User: The target is an acyltransferase from Haloferacales, possibly just one domain of it: MGIIGPASILHVEGNFSIGDSYVNSHARILCGDEITIGDDVAIAWNVEILDDDRHEISIGGTTSEQTAPITIEDDVWIGHDVSIHKGVTIHEGSVVASDSVVTSDVPSNTLAAGTPAEVIRENVSWGGSE

The starting nanobody, numbered sequentially along its chain, is: QVQLQESGGGLVQAGGSLRLSCAASGTISSSDDIGWYRQAPGKEREFVATIMDGGLKLYADSVKGRFTISRDNAKNTVYLQMNSLKPEDTAVYYCAVFNLVTRTDDYWGQGTQVTVSS

Co-folded model of the target and the binder:
């Protein structure tokens, strides 16, 4: 089980799993269907992970078709103030720049940035582990 | 507004080391990335390494394990330690600053030549 930092909100109505990973403070994780976070994932503060398109409502809502699973694979780094939308897979070894909005998959060992995020560098590695 | 000056280039034999410095004048926003790019004769400029917002270091696969980027905020200076140099590393190395998300604040230095002899 990973670590989820202080002042974070974890609301789970579906299946949520997290490996040996770290989610910093003020995260908002709203799981209506499935959110999977692998191992060695580093998620900075104020990140939002929602497998629902925020079509509200909720209660008694029958908007299950408005969800799609999110997968964050191993060795991913996600910068602060990132928003991850439903149905996204962020593949192993990738980096998402701070302040980005991720609406489509991020390939392995790439850097994605922007609102919406797009791949801007390929064949990269993050951190000092190299 | 921001001026970047590279130094530390030169001629070195394969297997050798060099340390590049990039001194910045002016204010670099905390949301800007600062890093190194290179351009060999007849080739397009390519990414080498950057320090991203939050302090994350990112490297091109071609230099990982051999190059190390670092920053001294007090001196407003970024360094590139280049070890195990190969002739393929021969290029003009540029220091650059820009914001990856907004694609603004695009500042480049004049470049410093690195030549690696076999």
């Amino acid at each position: 089980m990973g670590i989820i930092g202080p002042a974070s909100i974890l609301h789970v109505e579906g299946n949520f799993s997290i490996g040996d990973s770290y989610v910093n403070s003020h995260a908002r994780i709203l799981c209506g269907d499935e959110i999977t976070i692998g191992d060695d994932v580093a998620i900075a503060w104020n990140v939002e992970i929602l497998d629902d398109d925020r079509h509200e409502i909720s209660i008694g809502g029958t908007t299950s078709e408005q969800t799609a699973p999110i997968t964050i694979e191993d060795d991913v780094w996600i910068g602060h103030d990132v928003s991850i939308h439903k149905g996204v897979t962020i593949h192993e070894g990738s980096v998402v720049a701070s302040d980005s909005v991720v609406t489509s998959d991020v390939p392995s060992n790439t850097l994605a940035a922007g609102t919406p995020a797009e791949v801007i560098r390929e064949n990269v590695s993050w951190g000092g582990s190299e | 507004q921001v001026q970047l000056q590279e130094s530390g280039g030169g001629l070195v034999q394969a297997g050798g080391s060099l340390r590049l410095s990039c001194a910045a004048s002016g204010t670099i926003s905390s949301s800007d990335d600062i890093g190194w790019y290179r351009q060999a004769p007849g080739k397009e400029r390519e990414f080498v390494a950057t320090i991203m917002d939050g302090g994350l270091k990112l490297y091109a696969d071609s230099v990982k394990g051999r190059f190390t980027i670092s920053r001294d905020n007090a001196k407003n200076t970024v360094y590139l330690q280049m070890n195990s140099l190969k002739p393929e590393d021969t290029a003009v190395y540029y220091c650059a600053v820009f914001n990856l998300v907004t694609r603004t604040d695009d500042y480049w230095g004049q470049g410093t030549q690195v030549t690696v002899s076999s």

Where does it sit?

Advisor: It lies across the target's C-terminal strands and loops. The binder's CDR2 covers target W77, V95, L111 and W126, binder residues 57, 59 and 61 pair with the target's backbone, and framework Y37 and F47 meet target R121. All structures and binding outcomes here are computed, not measured.

User: What does L58R+F98I+L100K do?

Advisor: It scores far below the starting design, with no reliable pose. Binder L58 had rested on target L111, V124 and W126, and L100 on target I120, so putting charges against those nonpolar residues is a plausible cause.

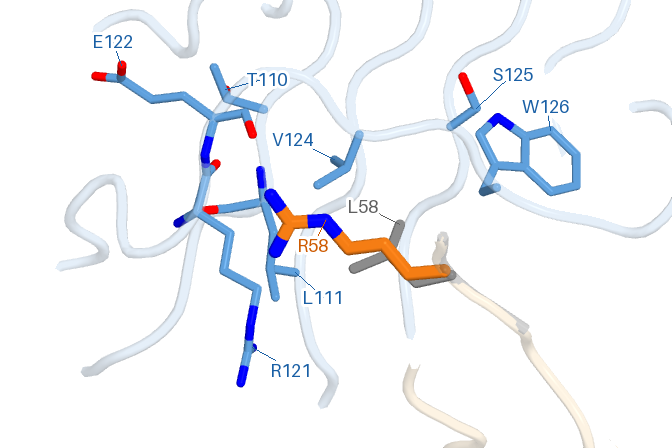
L58R overlaid on the earlier pose near target L111, V124 and W126, with the old side chain gray, the new orange and the target blue. Only one of the repeated predictions is pictured each time, with dashes for its possible hydrogen bonds; the text follows the consensus of the predictions, so the two can differ.

User: And L56P+D106F?

Advisor: Predicted affinity is higher, making this the running best. Binder P56 keeps target W77 and W126 but gives up V95, and position 106 makes no stable contact either way. Binder I51 gains target E130 while other contacts disappear, so the interface offers no clear explanation.

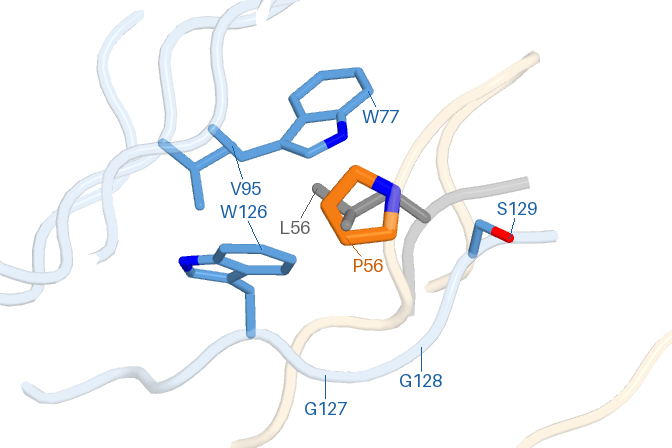
L56P with target W77, V95 and W126.

User: How about D33E+P56V+K57P?

Advisor: This scores above the running best and replaces it. Binder E33 retains the salt bridge to target R121, V56 keeps both tryptophans, and P57 preserves the backbone bond to target G127 while nestling against it. Binder D53 and L100 regain target H80 and I120. Proline may stiffen the loop, but no substitution can be credited alone.

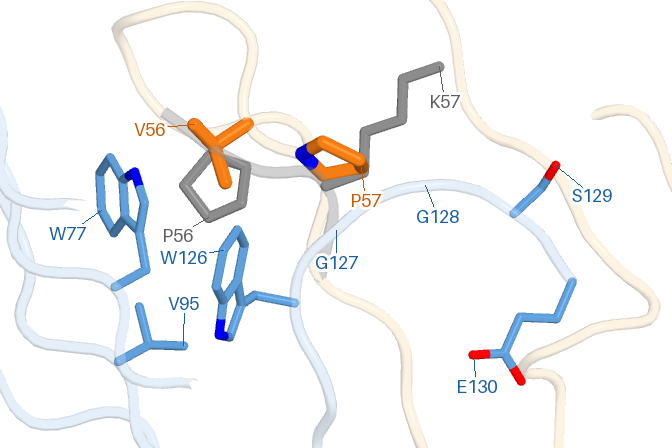
K57P and P56V with target W77, W126 and G127.

User: What happens with F98H+R103Y?

Advisor: Predicted affinity is lower. Binder H98 gains a hydrogen bond to target R121, but Y103 trades arginine's salt bridge with target E118 and bond to the A113 backbone for contact with I120. Binder L100 also leaves target L111 and I120. The losses probably outweigh the gains.

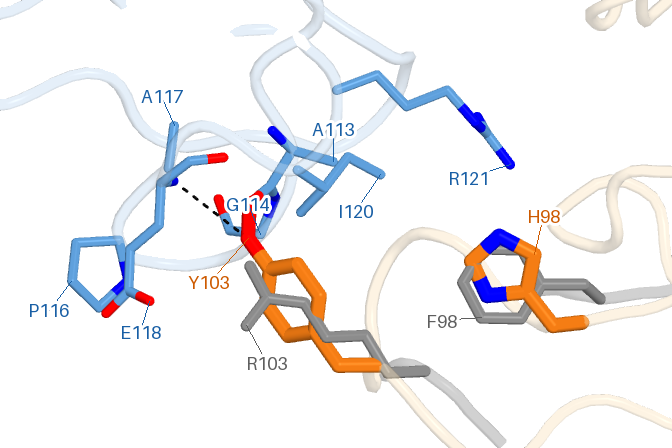
R103Y and F98H with target A113, E118, I120 and R121.

User: And L58I+Y59K+V101I?

Advisor: It scores below the running best. Binder I58 picks up target V95 but loses S125 and W126, perhaps because it branches closer to the backbone. Binder K59 keeps the backbone bond to target S125, and I101 still touches target D99.

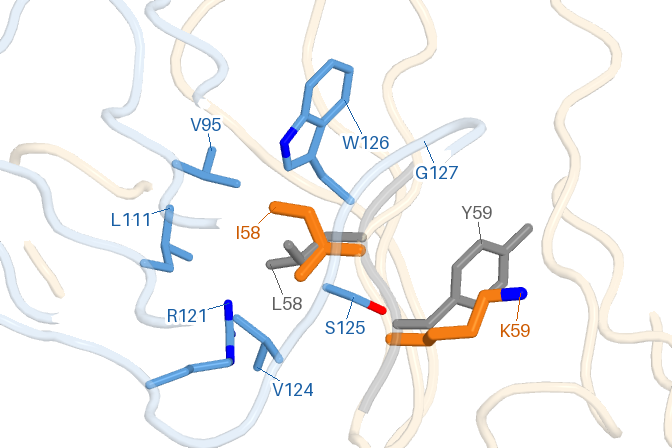
L58I and Y59K with target V95, S125 and W126.

User: What about E33K+V56D?

Advisor: Predicted affinity is far lower, and the model cannot place the binder convincingly. Binder K33 would face target R121 with a like charge, while D56 would press an acid against target W77 and W126. Either could be responsible.

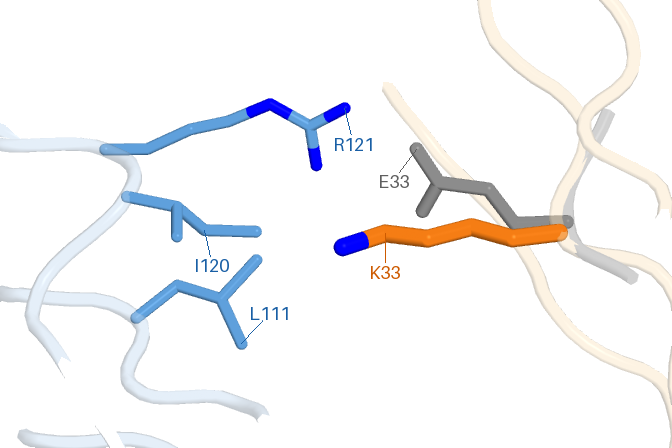
E33K overlaid on the earlier pose near target R121.

User: How does P57T+L100G+R103M fare?

Advisor: It scores far below the running best, without a dependable pose. Glycine removes the binder side chain that covered target A97, L111 and I120, and methionine cannot form a salt bridge with target E118. CDR3 may lose two supports at once, though P57T could contribute.

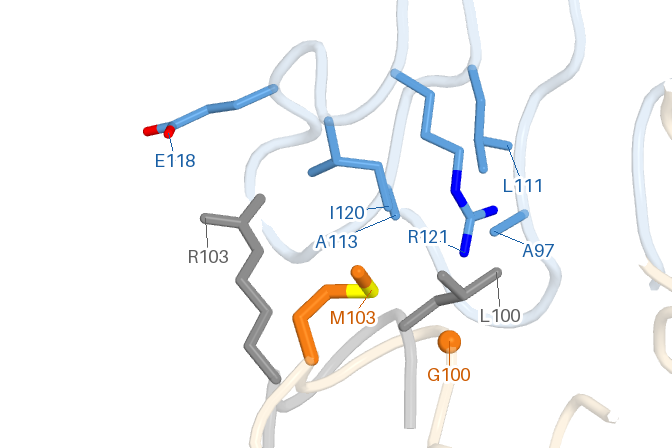
R103M and L100G with target A97, L111, E118 and I120.

User: And P57Y+L100Q?

Advisor: Predicted affinity is lower. Binder Y57 keeps the backbone bond to target G127 and reaches S129 and E130, but Q100 only grazes target A97 and A113. A polar amide may suit this surface less well than leucine.

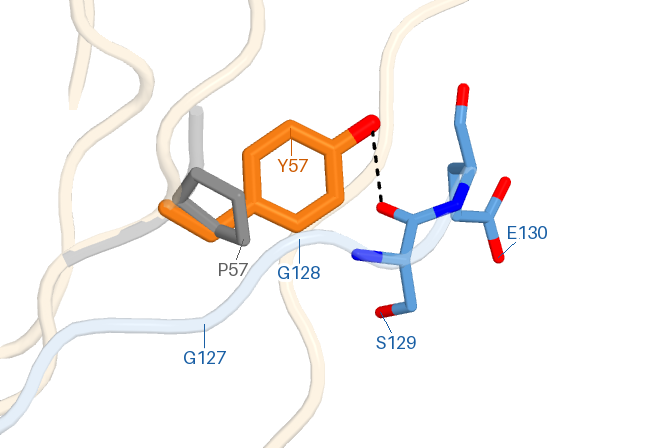
P57Y with target G127, S129 and E130.

User: What comes of V56G+Y59W+L100P?

Advisor: It scores about level with the running best, which stays. Binder G56 gives up close contact with the target's tryptophans, and P100 retains only target A97. Binder W59 adds target W126 and G127, possibly offsetting those losses.

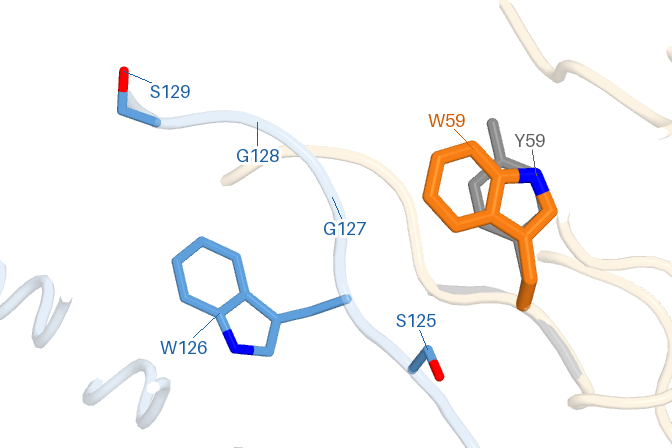
Y59W with target S125, W126 and G127.

User: And F98R+V101A?

Advisor: Predicted affinity is higher, and both substitutions carry forward. Binder R98 sits near the like-charged target R121 and A101 only brushes the target, so their own contacts do not explain it. Binder R103 gains a bond to the target's P116 backbone and contact with I120, while L100 loses target L111 and I120. CDR3 may be settling differently.

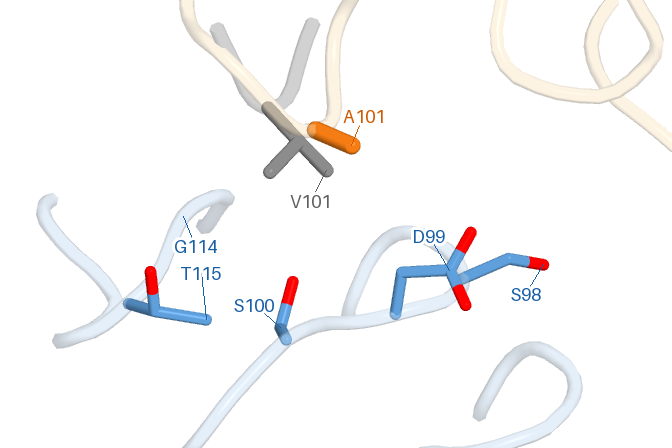
V101A with target S98, D99, G114 and T115.

User: What about L58D+Y59H+R103Y?

Advisor: This scores far below the running best, and no trustworthy pose emerges. Binder D58 would bring an acid to the target's nonpolar patch around L111 and W126, while Y103 forfeits the charge pairing with target E118. Both are likely costs.

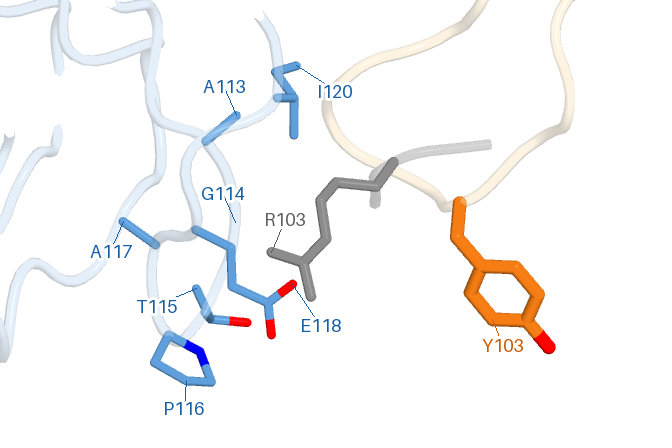
R103Y overlaid on the earlier pose near target A113, P116 and E118.

User: And M52L+V56P?

Advisor: Predicted affinity is lower. Binder L52 only skims target W77, V95 and L111, where the longer, flexible methionine fitted closely. Binder P56 keeps both tryptophans, but D53 loses its bond to target H80. Proline at 56 appeared in an earlier gain, although it now adjoins P57, so either substitution may matter.

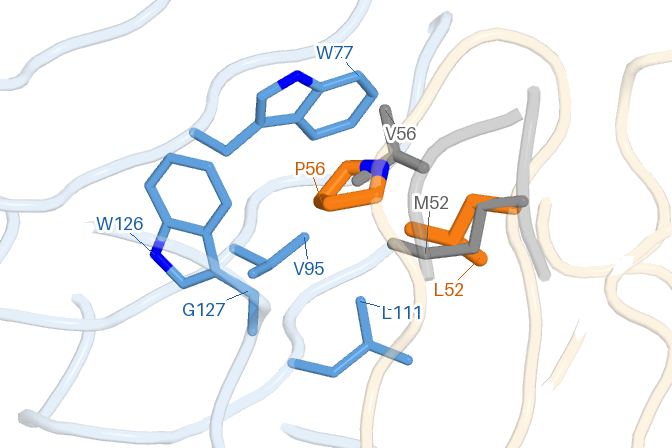
M52L and V56P with target W77, V95, L111 and W126.

User: How does D53S+L58M do?

Advisor: It scores below the running best. Binder S53 loses aspartate's hydrogen bonds to target H80 and S98, and M58 loses target S125 and W126. A new bond from binder S31 to target D99 apparently fails to compensate.

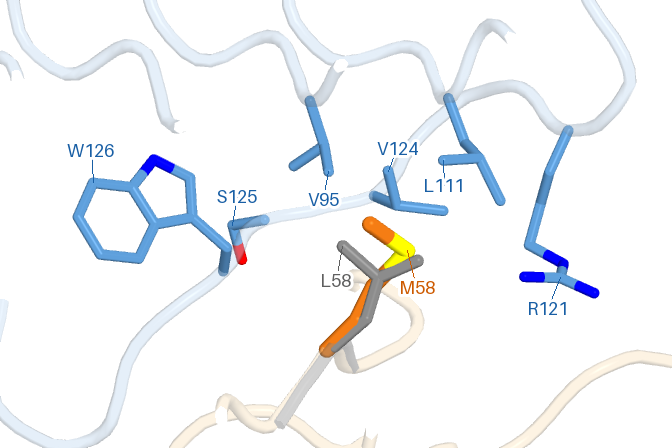
L58M with target V95, L111, V124 and W126.

User: And L58K+Y59H+F106R?

Advisor: Predicted affinity is far lower, with the pose unresolved. Binder K58 would put a charge on the nonpolar patch, and R106 could add repulsion near target R121.

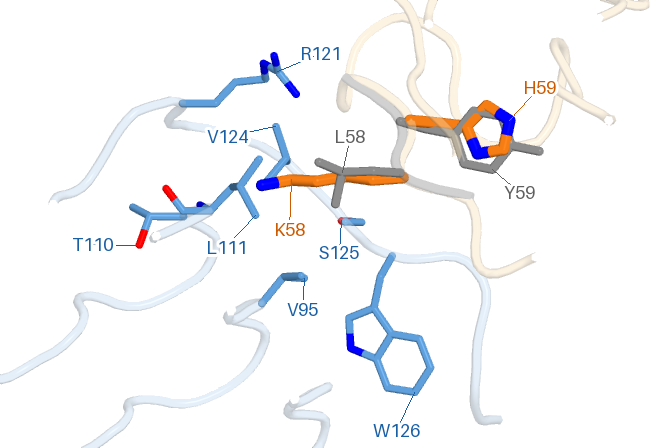
L58K and Y59H overlaid on the earlier pose near target L111, S125 and W126.

User: What about E33D+L58E+R98T?

Advisor: It scores far below the running best and lacks a credible pose. Binder D33 paired with target R121 in earlier designs, so L58E is the stronger suspect. Charges of both signs at binder position 58 now accompany large drops, though never as lone substitutions.

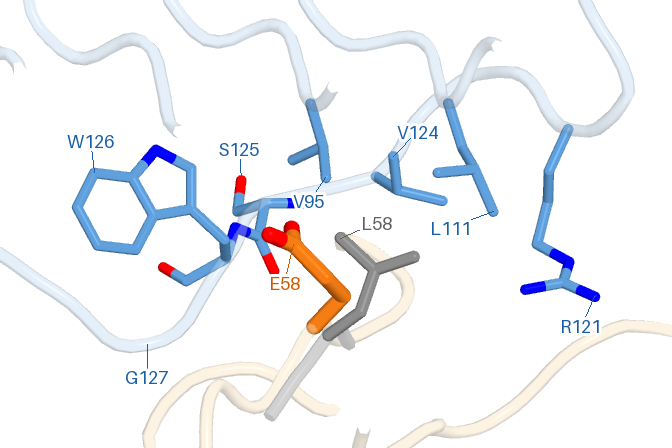
L58E overlaid on the earlier pose near target L111, V124 and W126.

User: And P57K+A101S+F106L?

Advisor: Predicted affinity is essentially unchanged, so the running best stands. Binder K57 keeps the backbone bond to target G127, S101 remains a glancing contact, and L106 has no lasting partner. These positions seem fairly tolerant.

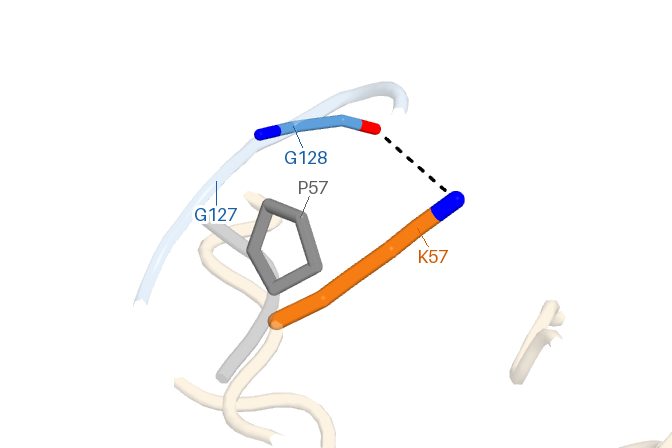
P57K with target G127 and G128.

User: What does L58I+Y59S do?

Advisor: It scores below the running best. Binder S59 preserves the backbone bond to target S125, while I58 again loses target S125 and W126. That recurring loss suggests leucine's shape matters, although both isoleucine designs also remove binder Y59.

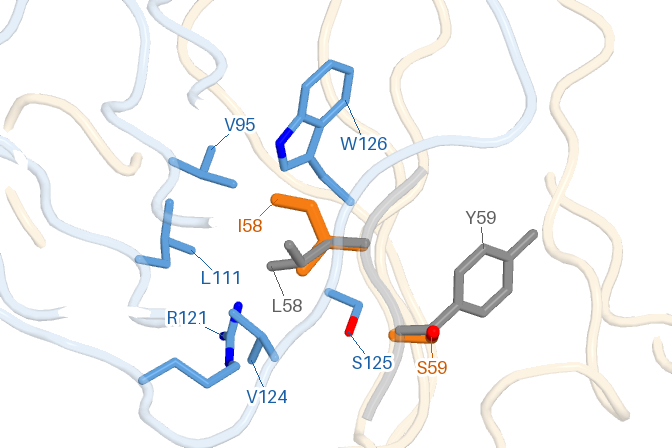
L58I and Y59S with target V124, S125 and W126.

User: And S31T+T104G?

Advisor: Predicted affinity is higher, giving a new running best. Binder T31 only grazes target D99, as serine did, and position 104 makes no consistent contact. The contacts leave this unexplained, though glycine might ease the shape of CDR3.

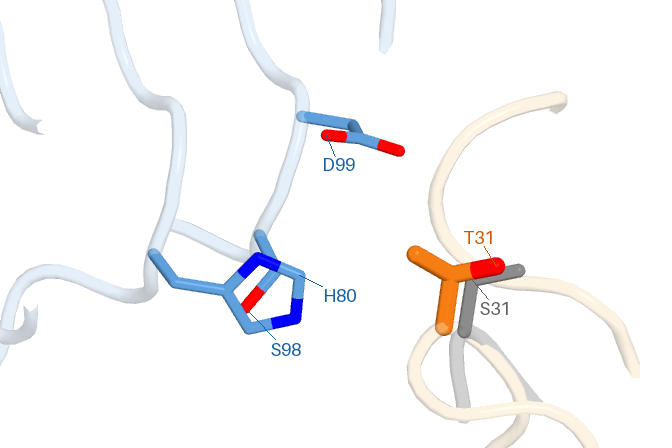
S31T with target H80, S98 and D99.

User: Which design is best overall?

Advisor: The one carrying S31T+D33E+L56V+K57P+F98R+V101A+T104G+D106F scores far above the start, with a moderately confident predicted interface: QVQLQESGGGLVQAGGSLRLSCAASGTISSTDEIGWYRQAPGKEREFVATIMDGGVPLYADSVKGRFTISRDNAKNTVYLQMNSLKPEDTAVYYCAVRNLATRGDFYWGQGTQVTVSS

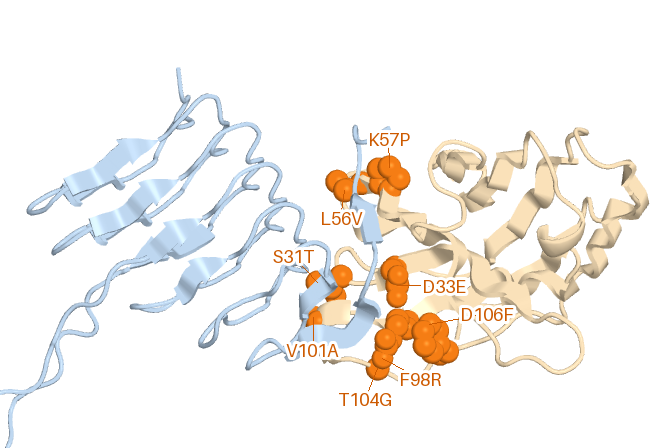
The final complex, with the target pale blue, the binder pale orange and side chains that differ from the start as orange spheres.

User: What does this target want from a binder?

Advisor: The predictions favor a nonpolar CDR2 core, with binder L58 on target V95, L111, V124 and W126, M52 beside it, and an uncharged residue at 56 by the tryptophans. Around that core, they favor an acid at binder 33 for target R121, D53 for target H80 and S98, and R103 for target E118 and the nearby backbone. Binder Y37 and F47 also hold target R121.

Binder positions 57, 59 and 61 supply backbone bonds, which at 57 and 59 survive several side chains, and leucine or proline appears acceptable at 100. Since substitutions always came in groups, individual preferences are inferences, but the predictions argue against a charge at 58, an acid at 56, a positive charge at 33 and removing R103.